The target is a polyketide cyclase/dehydrase family protein from Bacteroidota, and the sequence shown may be only one domain of it. Every structure and every verdict on binding here is the output of computation, not of an experiment.

Target sequence: MKNCLLGIILYLTWCIPYPLAQTLDQVNWPAGFSPKESSIYVENQIDIQAPPGKVWQELIQAEDWPSWYYGASEVQILGETPGKRLGEGSLFSWKTMGMVFTSAVLAFDPEAQLSWISKKKSIQGFHVWRIIATDTGCRVITAESQNGWLTRMEKLFQPKKLYNQHADWLQLLKERVEPKDTFATIPDPNCP

The starting binder is a small protein of 64 residues. Two helices matter most in what follows: helix 1, which includes positions 17 to 32, and helix 2, which includes positions 41 to 56.

Starting design: MKKKYTEKEKDEILEEIRKEALEDFNLWLKYNNPDGKDPVFVKAATAVKKIFVKEDLAETRAEL

Co-folded model of the target and the binder:
Amino acid sequence: MKNCLLGIILYLTWCIPYPLAQTLDQVNWPAGFSPKESSIYVENQIDIQAPPGKVWQELIQAEDWPSWYYGASEVQILGETPGKRLGEGSLFSWKTMGMVFTSAVLAFDPEAQLSWISKKKSIQGFHVWRIIATDTGCRVITAESQNGWLTRMEKLFQPKKLYNQHADWLQLLKERVEPKDTFATIPDPNCP
Amino acid sequence: MKKKYTEKEKDEILEEIRKEALEDFNLWLKYNNPDGKDPVFVKAATAVKKIFVKEDLAETRAEL
């Protein structure tokens, strides 16, 4: 009787995603950008049937994001290596939310964590990706915390937009890295 | 590192922040309401223009 209840509790805990904040405990949040401090915080995850390394390579090839993700355009890695990969301390310019940002890579842990900070006077954002190996591939978590007066307008008029865009980003990443033959006979209506 | 701004310098900095903020707001409006027809965003634009005359000046000035 006790053994059956203990087994059910452990199973439910194991099958229910543990709070995503716990999987992000190792994130070094910049001052003011922790989930509790920020004006907006969104967190999304997806399971991907591909190795962590394939996911990592797509994330760090930031100039290619516009070819598969509608939320990014005009991405340019600044410095000597145009068209190259993000690295530790990389700066990149890109258009998102209709505005041009310059972003700086903060965490760069190959196949495990990528983060950057983006600042304008009207919006400041910290974005973090975690990749966690699983038996069937990996779990990818993306989270963003935002501050600024335009973030308050976004929250008031578009409260679900950032969450939905990040859900789309994860789904499009999944479709990009997973084997095509598994889904070749079923068109994805969201894939351009 | 911690330069003390004159009142004139604070006024110039606040005006630059106001101009940049209004530019960003207009880009945000165009991104979310490109045809100009969504009445929610039209109402937001009117409200924000009134607020931009006054809002955040005192708080931002204190940060300078």
């Amino acid at each position: 009787m006790k053994n059956c209840l203990l087994g059910i509790i452990l199973y439910l805990t194991w099958c229910i995603p543990y709070p995503l904040a716990q999987t992000l405990d190792q994130v070094n949040w910049p001052a003011g950008f922790s989930p509790k401090e920020s004006s907006i915080y969104v967190e999304n995850q997806i399971d991907i049937q591909a190795p962590p390394g394939k996911v990592w390579q797509e994330l760090i090839q930031a100039e290619d994001w516009p070819s598969w993700y509608y939320g990014a355009s005009e991405v340019q890695i600044l410095g000597e290596t145009p068209g190259k990969r993000l690295g530790e301390g990389s700066l990149f310019s890109w258009k998102t939310m209709g505005m041009v940002f310059t972003s700086a890579v903060l965490a760069f842990d190959p196949e495990a964590q990528l983060s950057w900070i983006s600042k304008k006077k009207s919006i400041q954002g910290f974005h973090v990706w975690r990749i966690i190996a699983t038996d069937t591939g990996c779990r990818v978590i993306t989270a963003e915390s935002q501050n600024g007066w335009l973030t308050r307008m976004e929250k008031l008029f578009q409260p679900k937009k950032l969450y939905n865009q990040h859900a789309d980003w994860l789904q499009l990443l999944k479709e990009r890295v997973e084997p095509k033959d598994t889904f070749a006979t079923i068109p994805d209506p969201n894939c351009p | 590192m911690k330069k003390k701004y004159t009142e004139k310098e604070k006024d110039e900095i606040l005006e630059e922040i106001r101009k940049e903020a209004l530019e960003d707001f207009n880009l945000w409006l165009k991104y979310n309401n490109p045809d100009g027809k969504d009445p929610v965003f039209v109402k937001a634009a009117t409200a924000v223009k009134k607020i931009f005359v006054k809002e955040d000046l005192a708080e931002t000035r204190a940060e300078l």

The modelling does not settle on one trustworthy way for this binder to sit against the target, so its contacts cannot be read with any confidence. Each round below changes one or more binder residues in the best design so far, called the parent. A change is kept only if the new design is predicted to bind better than that parent.

Round 1 makes three changes together: E20Q and F25L on helix 1, and F52V on helix 2. The set is predicted to be neutral, and the parent stays as it is. E20Q removes a negative charge but keeps a polar side chain, while F25L and F52V replace aromatic rings with smaller greasy groups. Neither the parent nor the variant has a dependable placement, so no contact can be said to be won or lost.

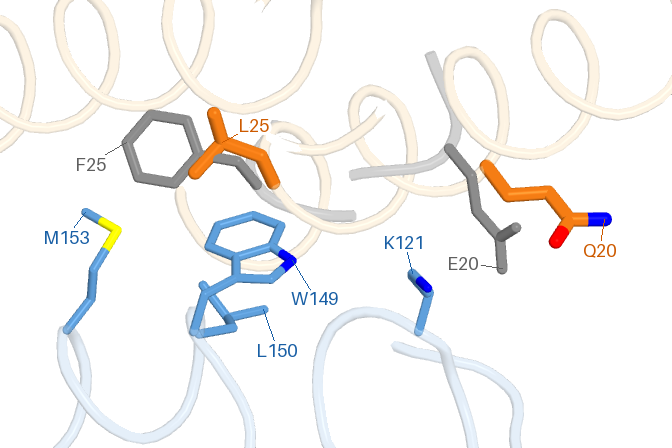
Close-up of E20Q and F25L, with the old side chains in gray, the new ones in orange, and target residues K121, W149, L150 and M153 in blue. Each close-up shows one of several predicted models, with close polar atoms joined by dashes; the description keeps to bonds found in a majority of the models.

Round 2 tests position 52 alone, with F52K. It too is predicted to be neutral, and the parent is kept. This is a drastic swap, from a greasy ring to a long, positively charged chain. With the placement still uncertain, the lack of effect says little about what position 52 would prefer in a well-defined interface.

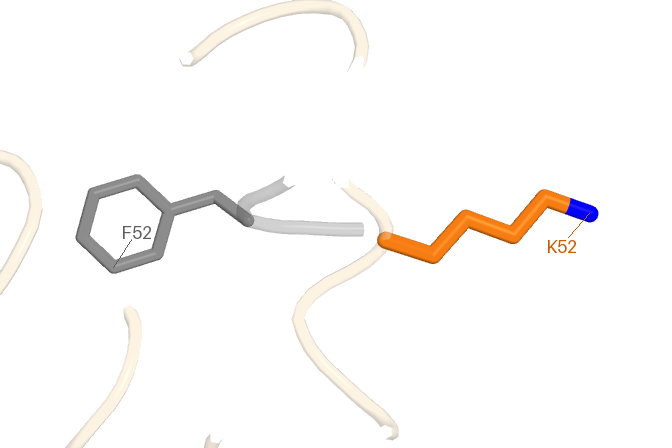
Close-up of F52K, with the old binder laid onto the new pose and no target residue close enough to be drawn.

Round 3 turns to D56, further along helix 2, and makes it D56E. The prediction hardly moves, so this change is neutral and is not carried forward. D and E carry the same negative charge, and E is simply longer, so a small effect is unsurprising. There are no reliable contacts to compare.

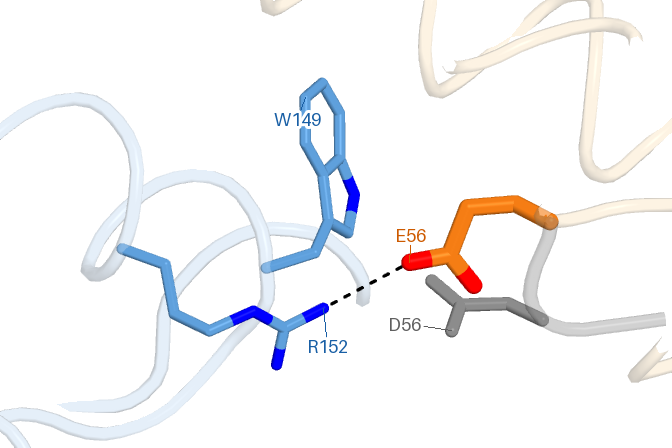
Close-up of D56E, with target residues W149 and R152.

Round 4 combines D24V on helix 1 with A44V and F52I on helix 2. Together they are predicted to be harmful, and the parent stands. D24V removes a negative charge, A44V adds bulk, and F52I trades a ring for a branched greasy chain. Any of the three could be responsible, and without a settled placement the contacts cannot separate them.

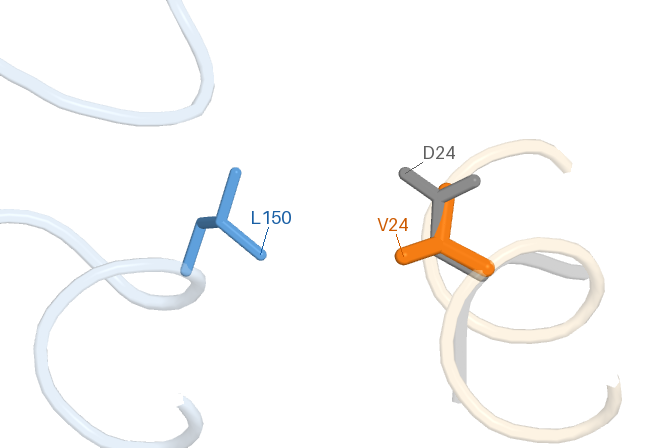
Close-up of D24V, with the old binder laid onto the new pose and target residue L150 drawn.

Round 5 brings Y31F, near the end of helix 1, together with V48A and F52L on helix 2. This set is predicted to be neutral, leaving the parent unchanged. Y31F loses a hydroxyl but keeps the ring, V48A trims a side chain, and F52L stays greasy without the ring. The overall result could hide small effects that cancel, and the uncertain placement offers no way to tell.

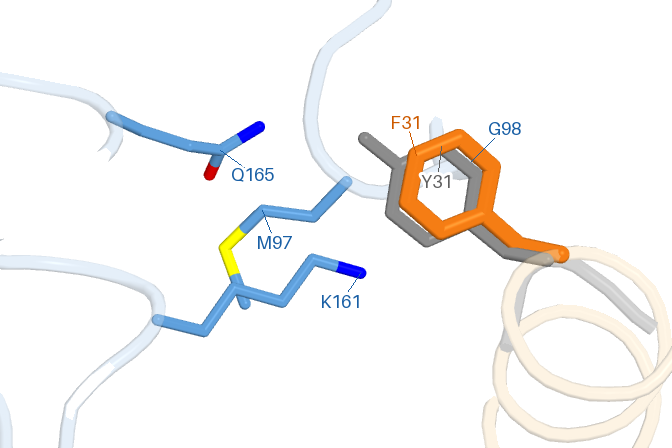
Close-up of Y31F, with target residues M97, G98, K161 and Q165.

Round 6 returns to position 24 with a single change, D24I. On its own it is predicted to be harmful, so D24 stays in the parent. Like D24V in round 4, it puts a greasy side chain where there was a negative charge. Losing that charge may be what hurts, though no dependable contact yet shows what D24 would be meeting on the target.

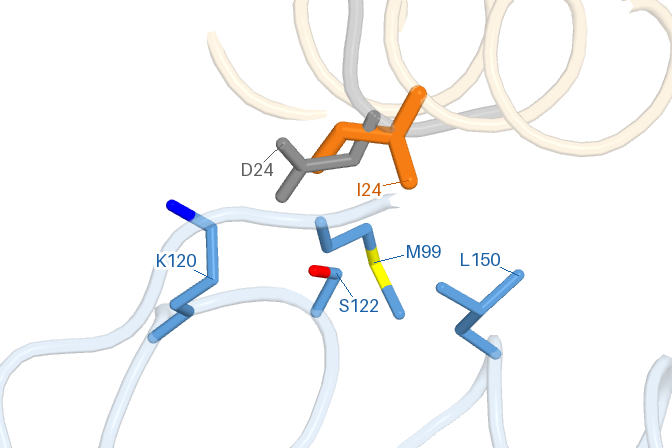
Close-up of D24I, with target residues M99, K120, S122 and L150.

Round 7 changes F41, early in helix 2, to Y. F41Y is predicted to be neutral and is set aside. The ring remains and a hydroxyl is added, a modest difference in polarity. Again, the contacts are too uncertain to say more.

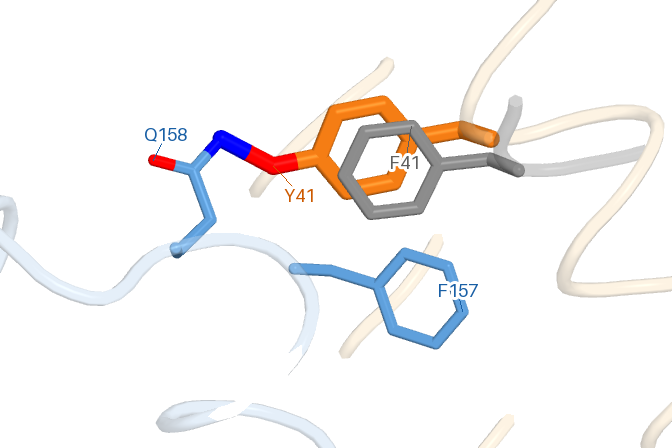
Close-up of F41Y, with target residues F157 and Q158.

Round 8 joins E20D and Y31D on helix 1 with F52I on helix 2. The trio is predicted to be helpful, and it becomes the new parent. The binder now has a placement the modelling trusts. In it, D31 rests against target residues M97 and G98 and forms a salt bridge with K161, while I52 sits against the ring of W149. D20 makes no steady contact. Placing a negative charge near the positive K161 probably suits this spot, but the three changes came together, so none can claim the gain. F52I was also part of the harmful set in round 4.

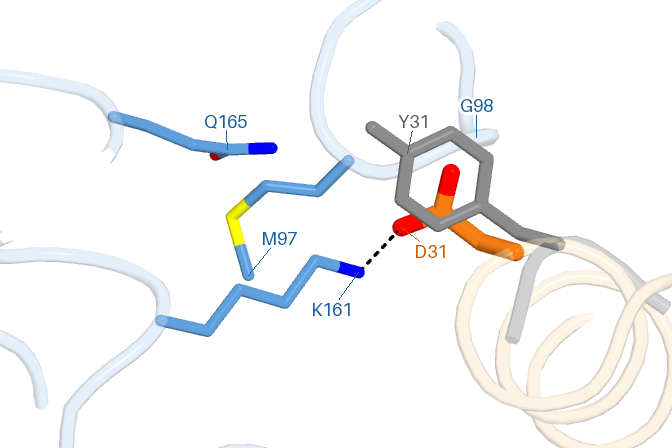
Close-up of Y31D, with target residues M97, G98, K161 and Q165.

Round 9 makes three changes on helix 1: D24T, F25I and L27Q. The combination is predicted to be severely harmful, and the parent is kept. In the parent, D24 forms a salt bridge with target K120, hydrogen bonds to S122 and also touches M99. F25 lies against W149, and L27 against M99. The variant has no trustworthy placement, so all of these contacts are in doubt. T cannot replace the charge of D, and Q is more polar than the L it replaces, but this round cannot divide the blame.

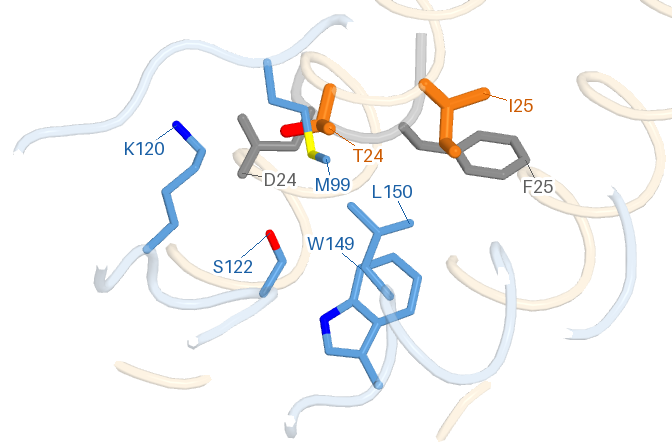
Close-up of D24T and F25I, with target residues M99, K120, S122, W149 and L150.

Round 10 isolates position 24 with D24Q. This one change is predicted to be severely harmful, so D24 remains. Q is polar and could still hydrogen bond, but it has no negative charge to pair with K120. That missing charge is the likeliest reason, and it fits V, I and T at this position as well. The confident placement is lost along with the contacts to K120, S122 and M99.

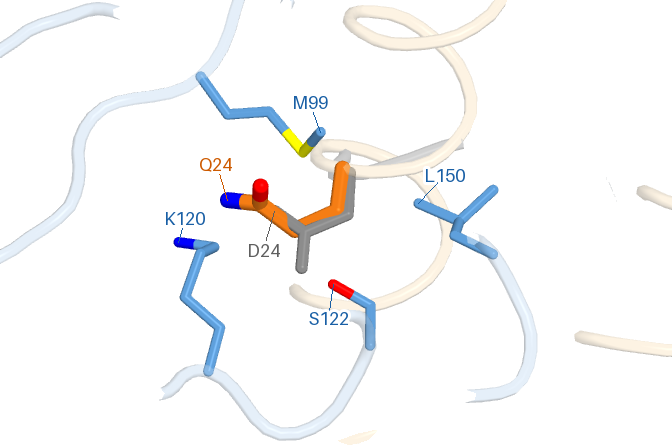
Close-up of D24Q, with the variant laid onto the earlier design's pose and target residues M99, K120, S122 and L150 drawn.

Round 11 pairs L27M and N32Q on helix 1 with V40F at the start of helix 2. As a group they are predicted to be harmful, and the parent holds. There, L27 touches target M99, N32 hydrogen bonds to K161, and V40 lies against F157. None of these contacts can be relied on in the variant. Each change alters side-chain size or shape while keeping its general character, so a poorer fit is possible, but which change causes it is unknown.

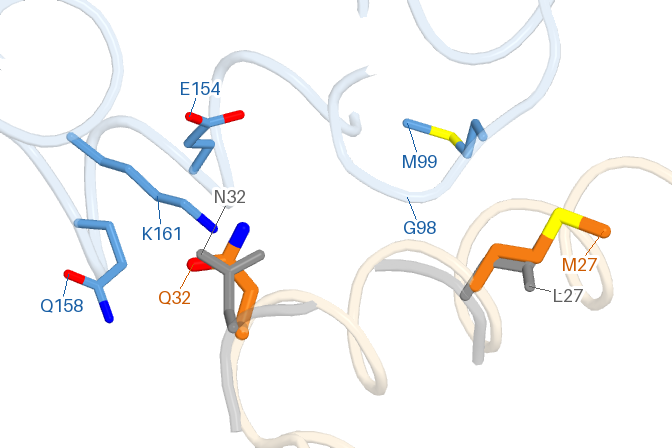
Close-up of L27M and N32Q, with target residues G98, M99, E154, Q158 and K161.

Round 12 tests position 27 by itself, with L27K. The change is predicted to be severely harmful, and L27 stays. L27 offers a greasy surface to M99, whereas K brings a positive charge, which is probably a poor match for that greasy neighbor. Here too, the binder loses its trusted placement.

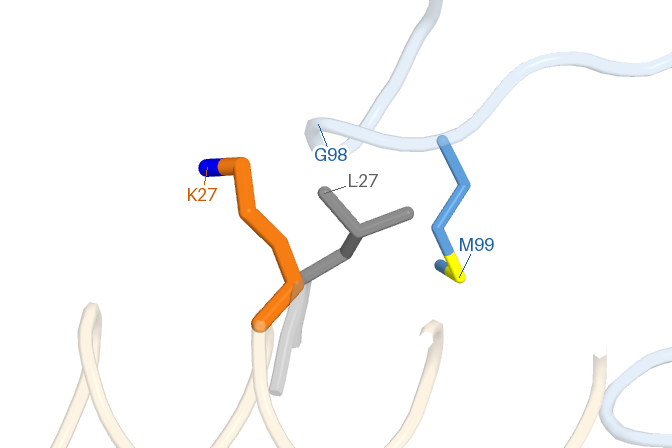
Close-up of L27K, with target residues G98 and M99.

Round 13 changes N32, at the end of helix 1, to R. N32R is predicted to be neutral, so the parent keeps N32. The contacts nevertheless shift. N32 hydrogen bonds to K161, while R32 hydrogen bonds to the backbone of M97, forms a salt bridge with E154 and lies against Q158 and K161. In exchange, L27 loses its contact with M99, and W28 its contact with E154. The new contacts may roughly offset the lost ones.

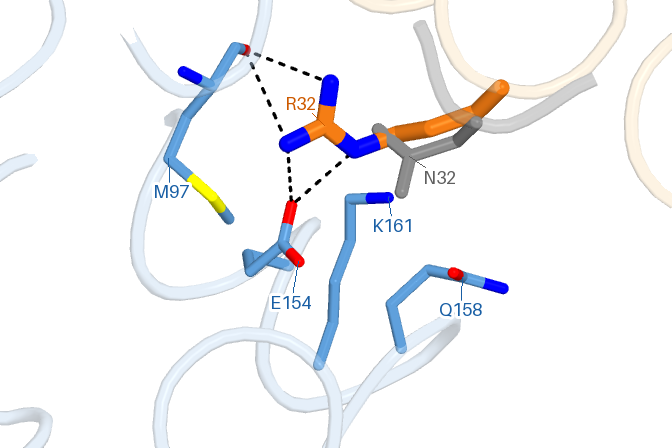
Close-up of N32R, with target residues M97, E154, Q158 and K161.

Round 14 moves to the middle of helix 2 with K49Y. This single change is predicted to be strongly helpful, and it joins the parent. K49 has no steady contact with the target, but Y49 lies against W149 and M153. A large aromatic side chain probably suits this greasy patch better than a charged one. Nearby contacts rearrange too: A21 now meets W149, F25 moves from W149 to M153, and A45 takes up contact with F157 as V40 loses it.

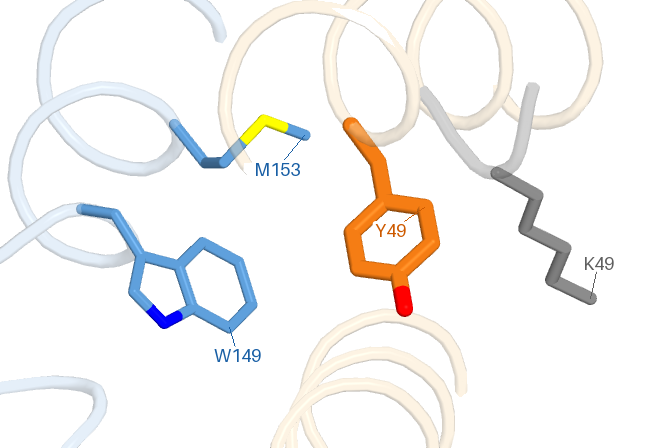
Close-up of K49Y, with the old binder laid onto the new pose and target residues W149 and M153 drawn.

Round 15 trims the residue next door, with V48A. It is predicted to be helpful and is carried forward. V48 and A48 touch the same target residues, M153 and F157, so the listed contacts do not explain the gain. The smaller side chain may simply fit better there.

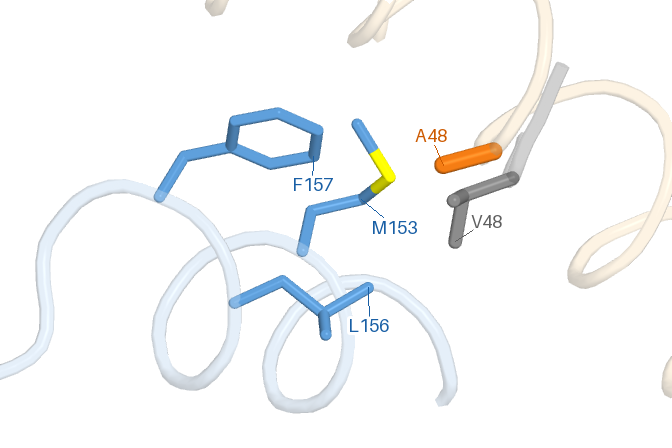
Close-up of V48A, with target residues M153, L156 and F157.

The design from round 15 is the best overall, and it is predicted to bind far better than the starting design. It carries E20D, Y31D, V48A, K49Y and F52I.

Best design: MKKKYTEKEKDEILEEIRKDALEDFNLWLKDNNPDGKDPVFVKAATAAYKIIVKEDLAETRAEL

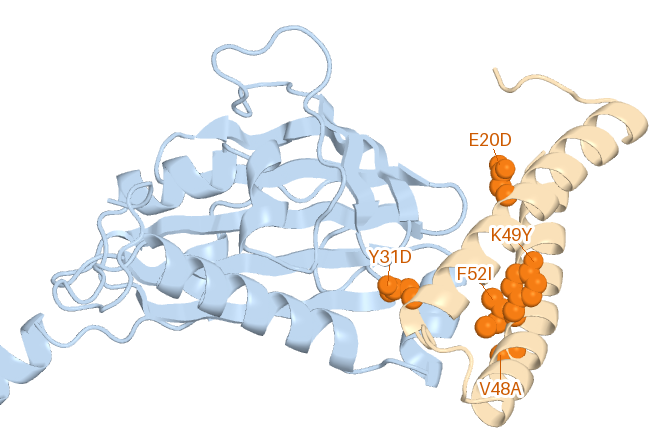
The whole final complex, with the target in pale blue, the binder in pale orange, and the side chains that differ from the start as orange spheres.

The predictions favor a binder that meets this target with two kinds of surface. Helix 1 supplies well-placed negative charge. D24 is the clearest case: its salt bridge with K120 and hydrogen bond to S122 go with a strong computed preference for D, and both single replacements, I and Q, are predicted to hurt. D31 pairs with K161 and D20 with K121 in the final model, but those two changes arrived together with F52I, so their separate worth is unproven.

Between these charges, position 27 wants a greasy side chain against M99. L serves, K is predicted to be very costly, and M remains unresolved because it was tried only in a group. Position 32 is more tolerant, as N and R are predicted to perform about equally.

Helix 2 should present a mostly greasy face to W149, M153 and F157. An aromatic Y at 49 is strongly favored over K, and a small A at 48 over V. I52 touches W149, R152 and M153 in the final model, but its record is mixed across groups, so it is a reasonable choice rather than a proven one. What to avoid is removing the negative charge at 24, putting a positive charge at 27, or leaving position 49 without a side chain that reaches the greasy patch.